# Substitutions in an antibody Fv against a DUF3297 family protein

The target is a DUF3297 family protein from Methylophaga sp., possibly one domain of it. The site of interest consists largely of loops, with adjoining helix and strand residues.

Target sequence: MNDTTSLPVLPDRLSIDPKSPHHIAEIFEHNIGIRVNGKERNDVDEYCISEGWVKIASLKAVDRRGQPLMMKIKGTIEAYYL

Starting Fv: VH: DVQLQESGPSLVKPSQTLSLTCSVTGDSISSDAWSWIRKFPGNRLEYMGYVSSDGSTFYNPSLKSRISITRDTSKNQYYLDLNSVTTEDTATYYCANEDLEYWGQGTLVTVSA VL: DIVLTQSPATLSVTPGNSVSLSCRASQSILIKLHWYQQKSHESPRLLIKYIALSVSGIPSRFSGSGSGTDFTLSINSVETEDFGMYFCQQSLRLPYTFGGGTKLEIK

Predicted complex (target, then binder):
């Protein structure tokens, strides 16, 4: 029996990057699922529900510091615990 | 250049708390997130957790609240406390930044009566 | 937790020859796969990040490839300094996990 009442509330915006002001370490003790326009994605590095986007890392391009370029994908965002 | 160095006791008795310090030079610890990793005999690596740039923490569930990671930005140090150790906690302990790009040299901690 | 399985466990090679080391993930880890070298009595050293991105100061004979669940570290023209352990590591999900390692021995 799952006790979902003990889980942290998923915020409007969340990043896996521990250096981000939108990172909440407690949440990442759990697995998170993301849907964009009703379709599950497993490549999301950051989401924002109110602004309607997710960010994913691209292997095809890098920024000036050699890190994967972050691409924003717009849509209706749902976040949930797996 | 960023450099990390672990320090602490090399021998800890069962049921005691293992306490280690990571000293960081070459950059401020407030600008990154900082990790502890350990390597068991037999070459198995385990990610233990991190303290983020705002001071919040992630802990590997395998450590079941025995772990605490804290920091002191004025000393440019962060710390590992692992409570209630057993001989199974014998390992080489490494500090590293969260991206695991910069590592300390490692310190062997043996848990033995 | 995501399990990374490395093969072979040990690989013996004559210097000058090329080798490939395998890492397989229990589920897709997308591009979030990194490779480390660890020589005796040293800390791990990042070789390759995000499957195939080069790291400053790493010899060009190291390269990575793969996608999803199957990844390869290639070493062209192995040198005697390359012997040691090689680990893959995933950063898609916390806790991060490491493969069991491949020992590269100079024949």
């Amino acid at each position: 029996m799952n006790d979902t009442t003990s889980l942290p509330v998923l915020p409007d915006r969340l990043s896996i990057d521990p250096k981000s002001p939108h990172h909440i370490a407690e949440i990442f003790e759990h697995n998170i699922g993301i849907r964009v326009n009703g379709k599950e994605r497993n490549d999301v590095d950051e989401y924002c529900i109110s602004e309607g986007w997710v960010k994913i890392a691209s292997l095809k391009a890098v920024d000036r510091r050699g890190q994967p370029l972050m691409m924003k994908i717009k849509g209706t965002i749902e976040a949930y615990y797996l | 250049d960023v450099q990390l160095q672990e320090s602490g006791p090399s021998l800890v008795k069962p049921s005691q708390t293992l306490s280690l310090t990571c000293s960081v030079t070459g950059d401020s610890i407030s600008s990154d997130a900082w990790s502890w990793i350990r390597k068991f005999p037999g070459n198995r690596l385990e990610y233990m957790g991190y303290v983020s740039s705002d001071g919040s923490t992630f802990y590997n569930p395998s450590l079941k609240s025995r772990i605490s990671i804290t920091r002191d930005t004025s000393k440019n140090q962060y710390y590992l406390d692992l409570n209630s150790v057993t001989t199974e906690d014998t390992a080489t302990y490494y500090c590293a930044n969260e991206d695991l790009e910069y590592w300390g040299q490692g310190t062997l901690v043996t848990v033995s009566a | 937790d995501i399990v990374l399985t490395q093969s072979p466990a040990t690989l013996s090679v004559t210097p000058g020859n090329s080798v490939s080391l395998s890492c397989r993930a229990s589920q897709s880890i997308l591009i979030k796969l990194h490779w480390y070298q660890q020589k005796s009595h040293e800390s791990p050293r990042l070789l390759i990040k995000y499957i195939a991105l080069s790291v400053s100061g790493i010899p060009s004979r190291f390269s990575g490839s793969g996608s999803g669940t199957d990844f390869t570290l290639s070493i062209n023209s192995v040198e005697t300094e390359d012997f040691g352990m090689y680990f893959c590591q995933q950063s898609l999900r916390l806790p991060y996990t490491f493969g069991g390692g491949t020992k590269l021995e100079i024949k």

Numbering runs sequentially along each chain. H: and L: mark the binder's heavy and light chains, and unprefixed residues belong to the target. All structures and outcomes are model predictions, untested by experiment.

Each variant is built on and compared with the incumbent, the best design so far. The first incumbent is the starting Fv, which cannot be placed reliably on the target.

## H:Y50E and L:L53H

The H:Y50E, L:L53H variant is predicted to lose affinity. It puts polar side chains in place of a CDR-H2 aromatic and a CDR-L2 leucine. Neither design docks convincingly, so contacts cannot explain the loss.

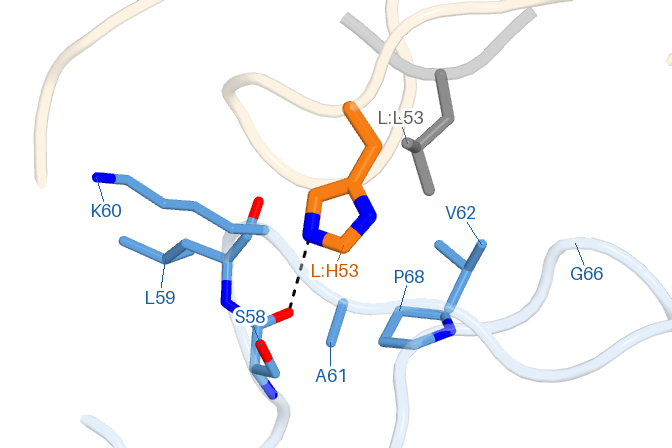
L:L53H near Leu59, Val62 and Pro68, with the old side chain gray, the new one orange and target residues blue. Dashes in these pictures mark polar contacts in a single prediction; some don't hold up in repeat predictions, and the text doesn't count them.

## H:D99V, L:I51T and L:R93G

With H:D99V, L:I51T and L:R93G, the modelled binder holds the target less firmly. Both CDR3 loops lose a charge and CDR-L2 becomes more polar, but the binding mode remains undefined and the cause unknown.

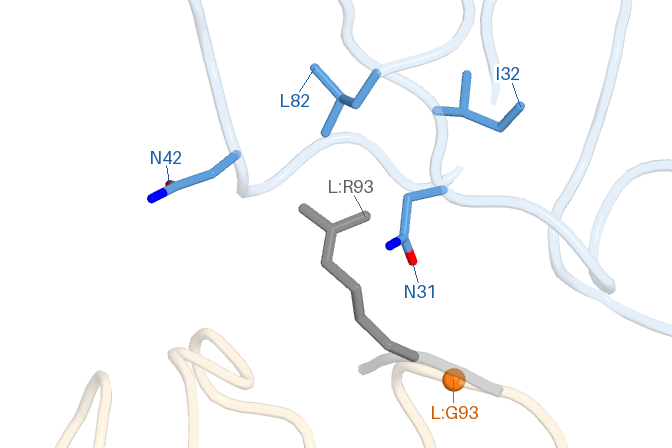
L:R93G near Asn31 and Asn42.

## L:L92K

Applied to the incumbent, L:L92K is predicted to favor binding. The Fv now settles into a defined position, with L:Lys92 in CDR-L3 hydrogen-bonding to the Asn42 backbone. Lysine probably supplies a donor that leucine lacks. This variant becomes the incumbent.

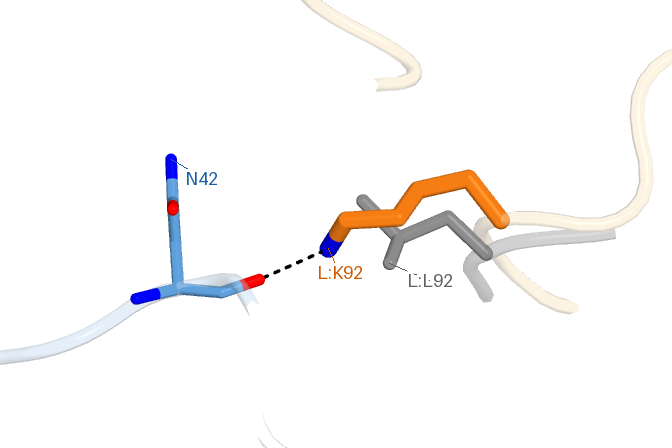
L:L92K beside Asn42.

## L:K92E

One would expect the L:K92E variant to bind more weakly than the incumbent. Glutamate only grazes Asn42, and the hydrogen bond disappears. Like leucine, a carboxylate cannot donate to a backbone carbonyl, which suggests that polarity alone is insufficient. L:Lys92 stays.

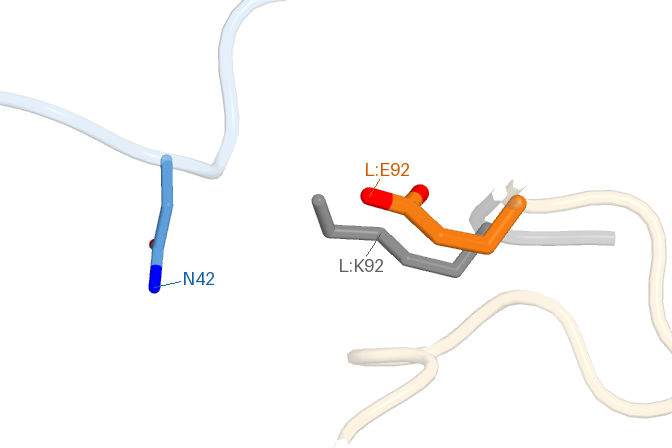
L:K92E beside Asn42.

## H:D54T and L:L94F

The H:D54T, L:L94F variant performs better than the incumbent in the model. L:Leu94 scarcely reaches Phe28, whereas phenylalanine lies against both Phe28 and Pro18, plausibly a better fit for these nonpolar rings. H:Thr54, like the aspartate before it, makes only slight contact.

Nearby, H:Tyr50 gains packing with His23 and Ala25, and H:Ser53 bonds to the Lys19 backbone, while H:Asp32 loses its salt bridge to Lys19. Both substitutions are carried forward, their contributions unresolved.

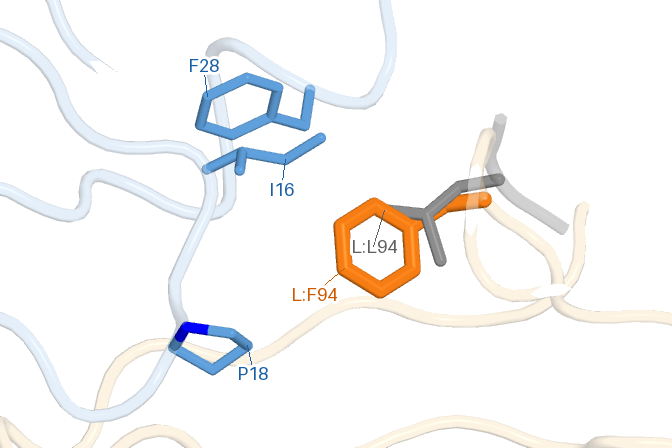
L:L94F with Ile16, Pro18 and Phe28.

## H:Y50H and H:F58V

The predicted affinity conferred by H:Y50H and H:F58V trails that of the incumbent by a wide margin. H:Tyr50 covers Pro18, His23 and Ala25 and hydrogen-bonds to His23, but the shorter histidine merely brushes Pro18. H:Val58 meets Ala25 instead of Phe28 and Glu29, and L:Phe94 leaves Pro18. Lost packing around Pro18 may account for the drop.

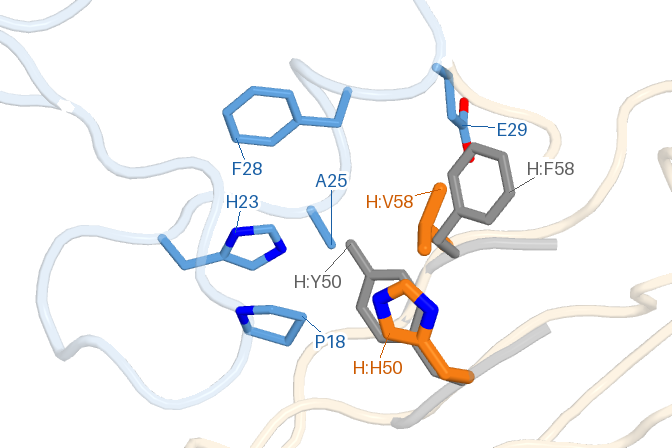
H:Y50H and H:F58V with Pro18, His23, Ala25, Phe28 and Glu29.

## H:F58P and L:L53K

The H:F58P, L:L53K variant is predicted to lose much affinity. It no longer docks reliably. Lysine brings a charge to where L:Leu53 rests against Leu59, Val62 and Pro68, while proline may distort the CDR-H2 backbone. Either could be responsible.

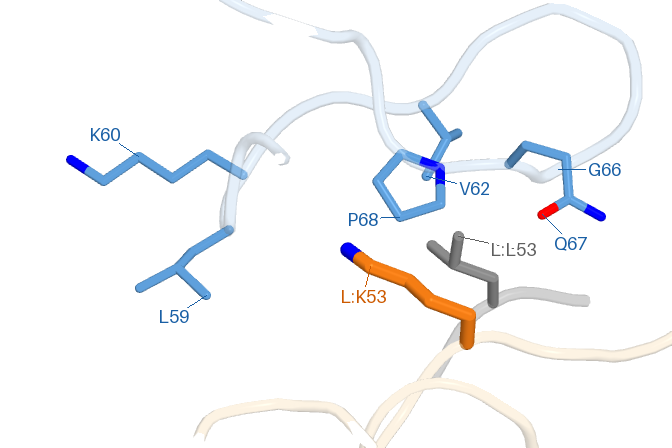
L:L53K near Leu59, Val62 and Pro68.

## H:S53A

With H:S53A, the modelled binder holds the target about as firmly. Alanine gives up serine's side-chain hydrogen bonds to the Pro18 and Lys19 backbone, but keeps the main-chain bond to Pro18 and the packing with Lys19. The hydroxyl therefore seems dispensable. The incumbent is unchanged.

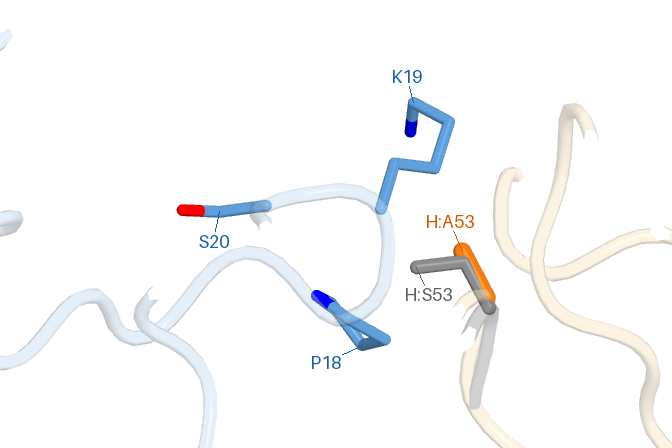
H:S53A with Pro18, Lys19 and Ser20.

## H:S53N and H:T54D

Together, H:S53N and H:T54D are predicted to disfavor binding. H:Asn53 still engages Lys19 but loses the main-chain bond to Pro18, and H:Asp54 forfeits threonine's light contact with Pro21 and His23. H:Ser52 also leaves Pro18, suggesting that CDR-H2 sits less snugly against this loop.

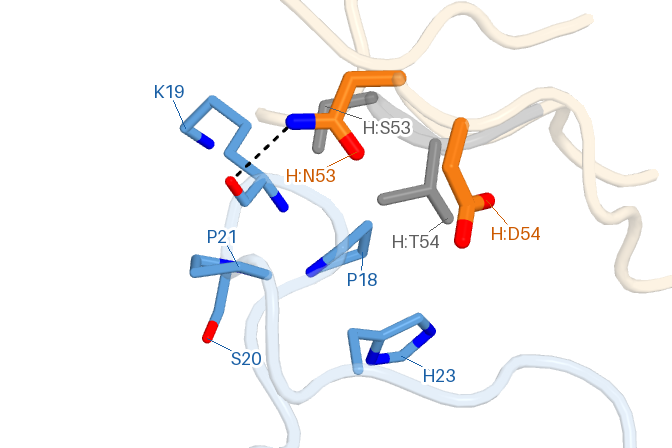
H:S53N and H:T54D with Pro18, Lys19, Pro21 and His23.

## H:D32N and H:T57G

One would expect the H:D32N, H:T57G variant to bind more weakly. Local contacts hardly change: H:Asn32 still lies against Lys19, and H:Gly57 still skims Ala25. However, H:Tyr50 loses packing with His23 and Ala25, and H:Ser52 with Pro18, perhaps because glycine loosens CDR-H2.

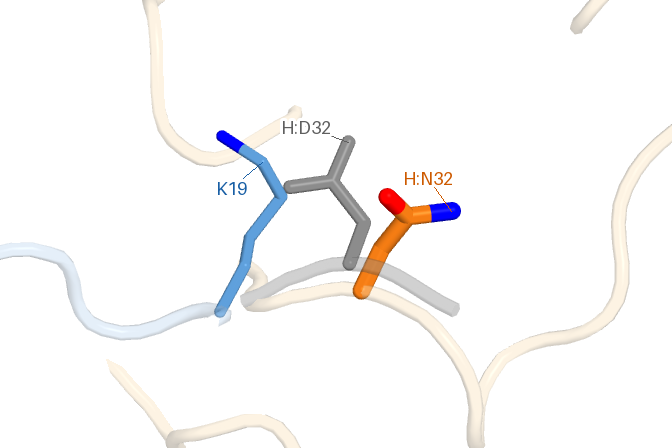
H:D32N beside Lys19.

## H:A33Y and L:I51V

The H:A33Y, L:I51V variant performs far worse than the incumbent in the model. No dependable placement remains. H:Ala33 in CDR-H1 sits directly against Pro18, where tyrosine probably lacks room. Trimming L:Ile51, which only grazes Leu59, looks milder, although the effects are not separated.

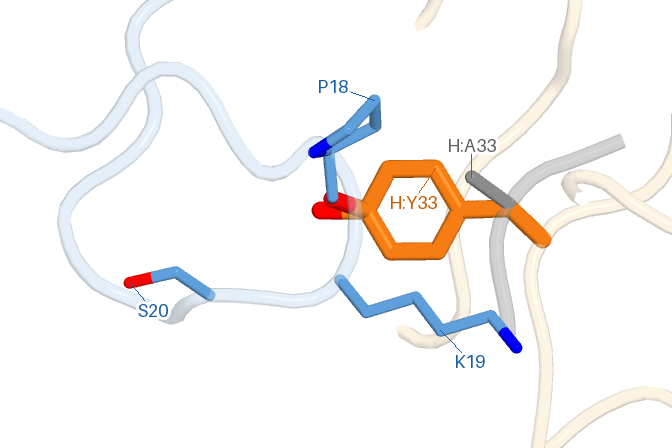
H:A33Y near Pro18, Lys19 and Ser20.

## H:S52A, H:S53V and H:F58A

The predicted affinity conferred by H:S52A, H:S53V and H:F58A exceeds that of the incumbent. H:Ala52 stays against Pro18, H:Val53 keeps the main-chain bond to Pro18 and the packing with Lys19, and H:Ala58 trades Phe28 and Glu29 for Ala25.

H:Thr54 now meets Pro21 and bonds to the His23 backbone, and H:Asp32 regains its salt bridge to Lys19. Closer seating of CDR-H2 may outweigh the lost salt bridges from H:Lys64 to Glu29 and from H:Glu98 to Lys19. All three substitutions are adopted.

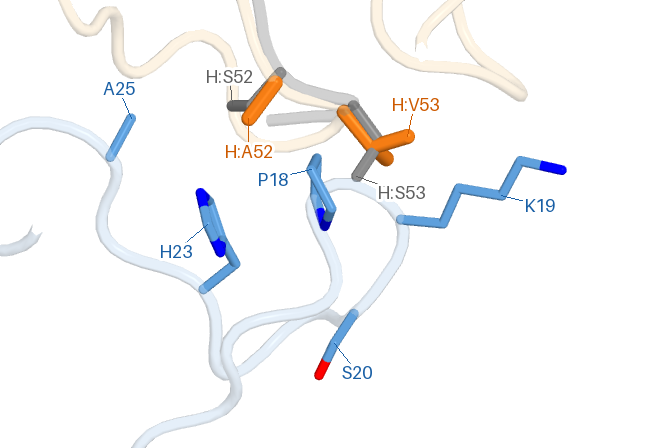
H:S53V and H:S52A with Pro18, Lys19, His23 and Ala25.

## H:A52L, L:K49Y and L:R93Q

The H:A52L, L:K49Y, L:R93Q variant is predicted to lose much affinity. H:Leu52 reaches His23 as well as Pro18, but H:Ala33 and H:Val53 lose their hold on Pro18 and, for the latter, Lys19, as though leucine wedges the surfaces apart. L:Gln93 gives up arginine's hydrogen bond and packing with Asn31. A new bond from framework L:Tyr49 to the Gly66 backbone does not compensate.

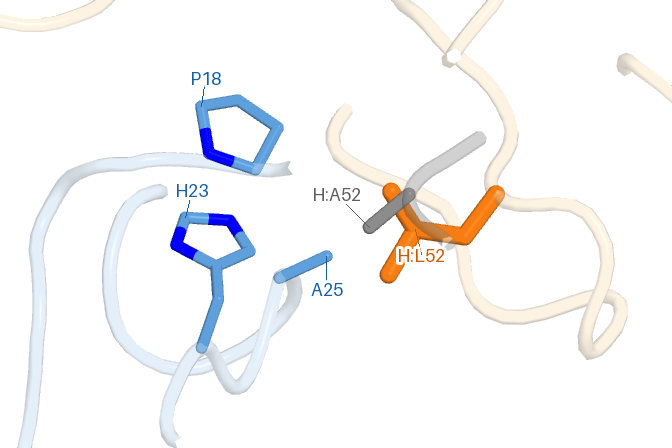
H:A52L with Pro18, His23 and Ala25.

## H:A52F, L:L53M and L:R93H

With H:A52F, L:L53M and L:R93H, the modelled binder holds the target far less firmly. Its position becomes uncertain. Phenylalanine may crowd Pro18, but the variant also replaces the leucine against Val62 and Pro68 and the arginine bonded to Asn31, so no single cause emerges.

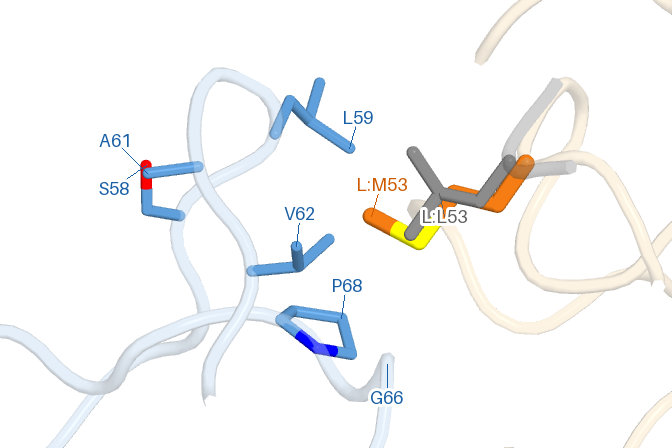
L:L53M near Leu59, Val62 and Pro68.

## H:S31R, H:S56V and L:L53R

Applied to the incumbent, H:S31R, H:S56V and L:L53R are predicted to disfavor binding strongly. Docking again becomes unreliable. Valine lacks the hydroxyl with which H:Ser56 bonds to the Ala25 backbone. The arginines place positive charge near Lys19 and beside nonpolar Val62 and Pro68, both plausibly unfavorable.

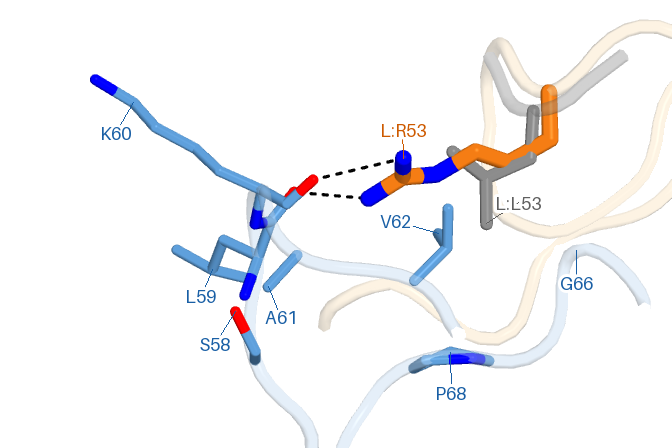
L:L53R near Leu59, Val62 and Pro68.

## H:A52S and L:L30G

One would expect the H:A52S, L:L30G variant to bind about as tightly as the incumbent. Serine, also small, keeps the Pro18 contact. Glycine in CDR-L1 abandons leucine's packing with Asn42 and Asp43, and H:Thr54 loses its packing with Pro21 and bond to His23. The contacts do not explain why this costs so little. The incumbent stands.

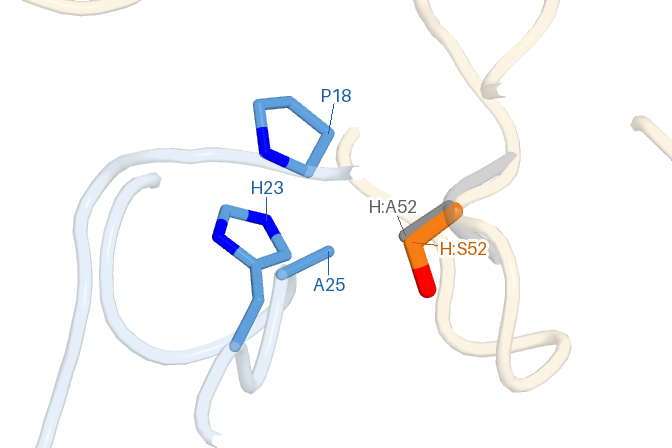
H:A52S with Pro18, His23 and Ala25.

## H:E98I and L:A52I

The H:E98I, L:A52I variant performs better than the incumbent in the model. In CDR-H3, isoleucine lies against Pro18 and Lys19, where glutamate only skims Pro18. L:Ile52 reaches Leu59, with which alanine has no stable contact, and L:Ile31 regains Ala57. Added nonpolar packing probably outweighs the lost salt bridge between H:Asp32 and Lys19. Both substitutions are kept.

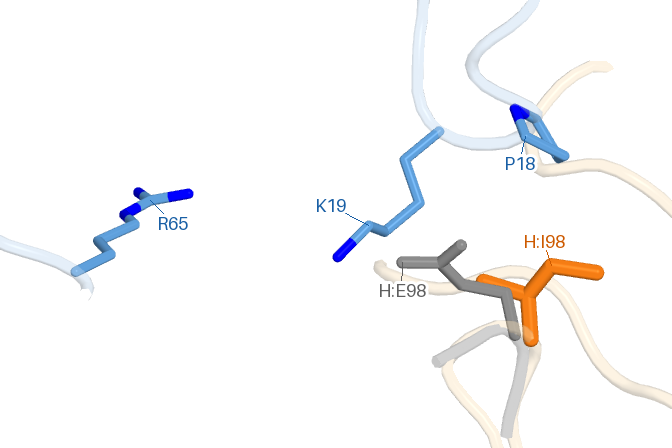
H:E98I with Pro18, Lys19 and Arg65.

## H:V53I and H:I98V

The predicted affinity conferred by H:V53I and H:I98V roughly equals that of the incumbent. H:Ile53 reproduces valine's contacts, H:Val98 keeps Pro18 but loses Lys19, and H:Ala52 gains His23. Small changes in aliphatic size appear tolerable here, and the incumbent is retained.

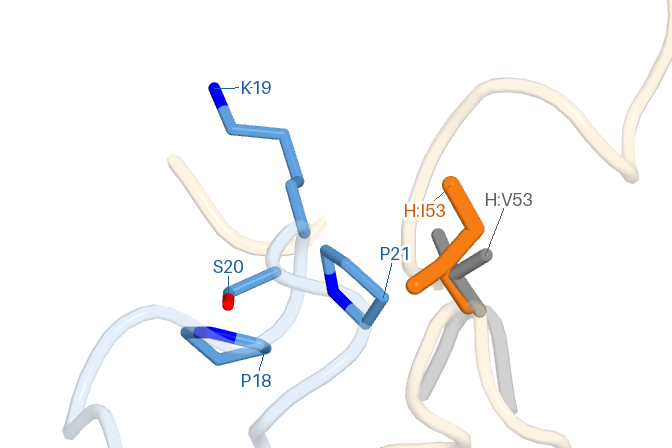
H:V53I with Pro18, Lys19 and Pro21.

## The final design

The best design carries H:S52A, H:S53V, H:D54T, H:F58A, H:E98I, L:A52I, L:L92K and L:L94F. It has a confidently modelled interface and is predicted to bind far better than the starting Fv.

Final Fv: VH: DVQLQESGPSLVKPSQTLSLTCSVTGDSISSDAWSWIRKFPGNRLEYMGYVAVTGSTAYNPSLKSRISITRDTSKNQYYLDLNSVTTEDTATYYCANIDLEYWGQGTLVTVSA VL: DIVLTQSPATLSVTPGNSVSLSCRASQSILIKLHWYQQKSHESPRLLIKYIILSVSGIPSRFSGSGSGTDFTLSINSVETEDFGMYFCQQSKRFPYTFGGGTKLEIK

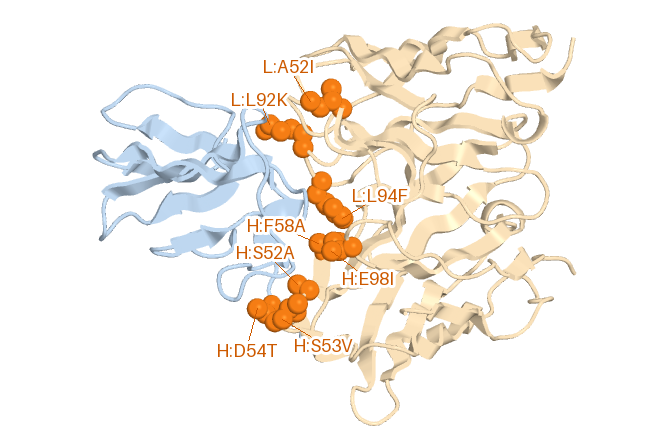
The final complex, with the target pale blue, the binder pale orange and side chains that differ from the start as orange spheres.

## What the target wants from a binder

The predictions favor close heavy-chain packing around Pro18 and Lys19: small residues at H:33 and H:52, an aliphatic one at H:98, and tyrosine at H:50, which also hydrogen-bonds to His23. H:53 accepts serine, alanine, valine or isoleucine, all of which preserve the main-chain bond to Pro18. H:Thr54 and H:Ser56 bond to the target backbone, and H:Asp99 pairs with Lys19.

On the light chain, the models favor aliphatic residues at L:31, L:52 and L:53 against the patch formed by Ala57, Leu59, Val62 and Pro68. A donor such as L:Lys92 suits the Asn42 backbone, and is the only gain traced to a single substitution. L:Lys32 pairs with Asp45, L:Arg93 lies against Asn31, and L:Phe94, first seen against Pro18 and Phe28, ends beside Glu29.

The predictions argue against glutamate at L:92. Less conclusively, since these changes never occur alone, they discourage bulk at H:33 or H:52 and replacement of H:Tyr50, L:Leu53 or L:Arg93.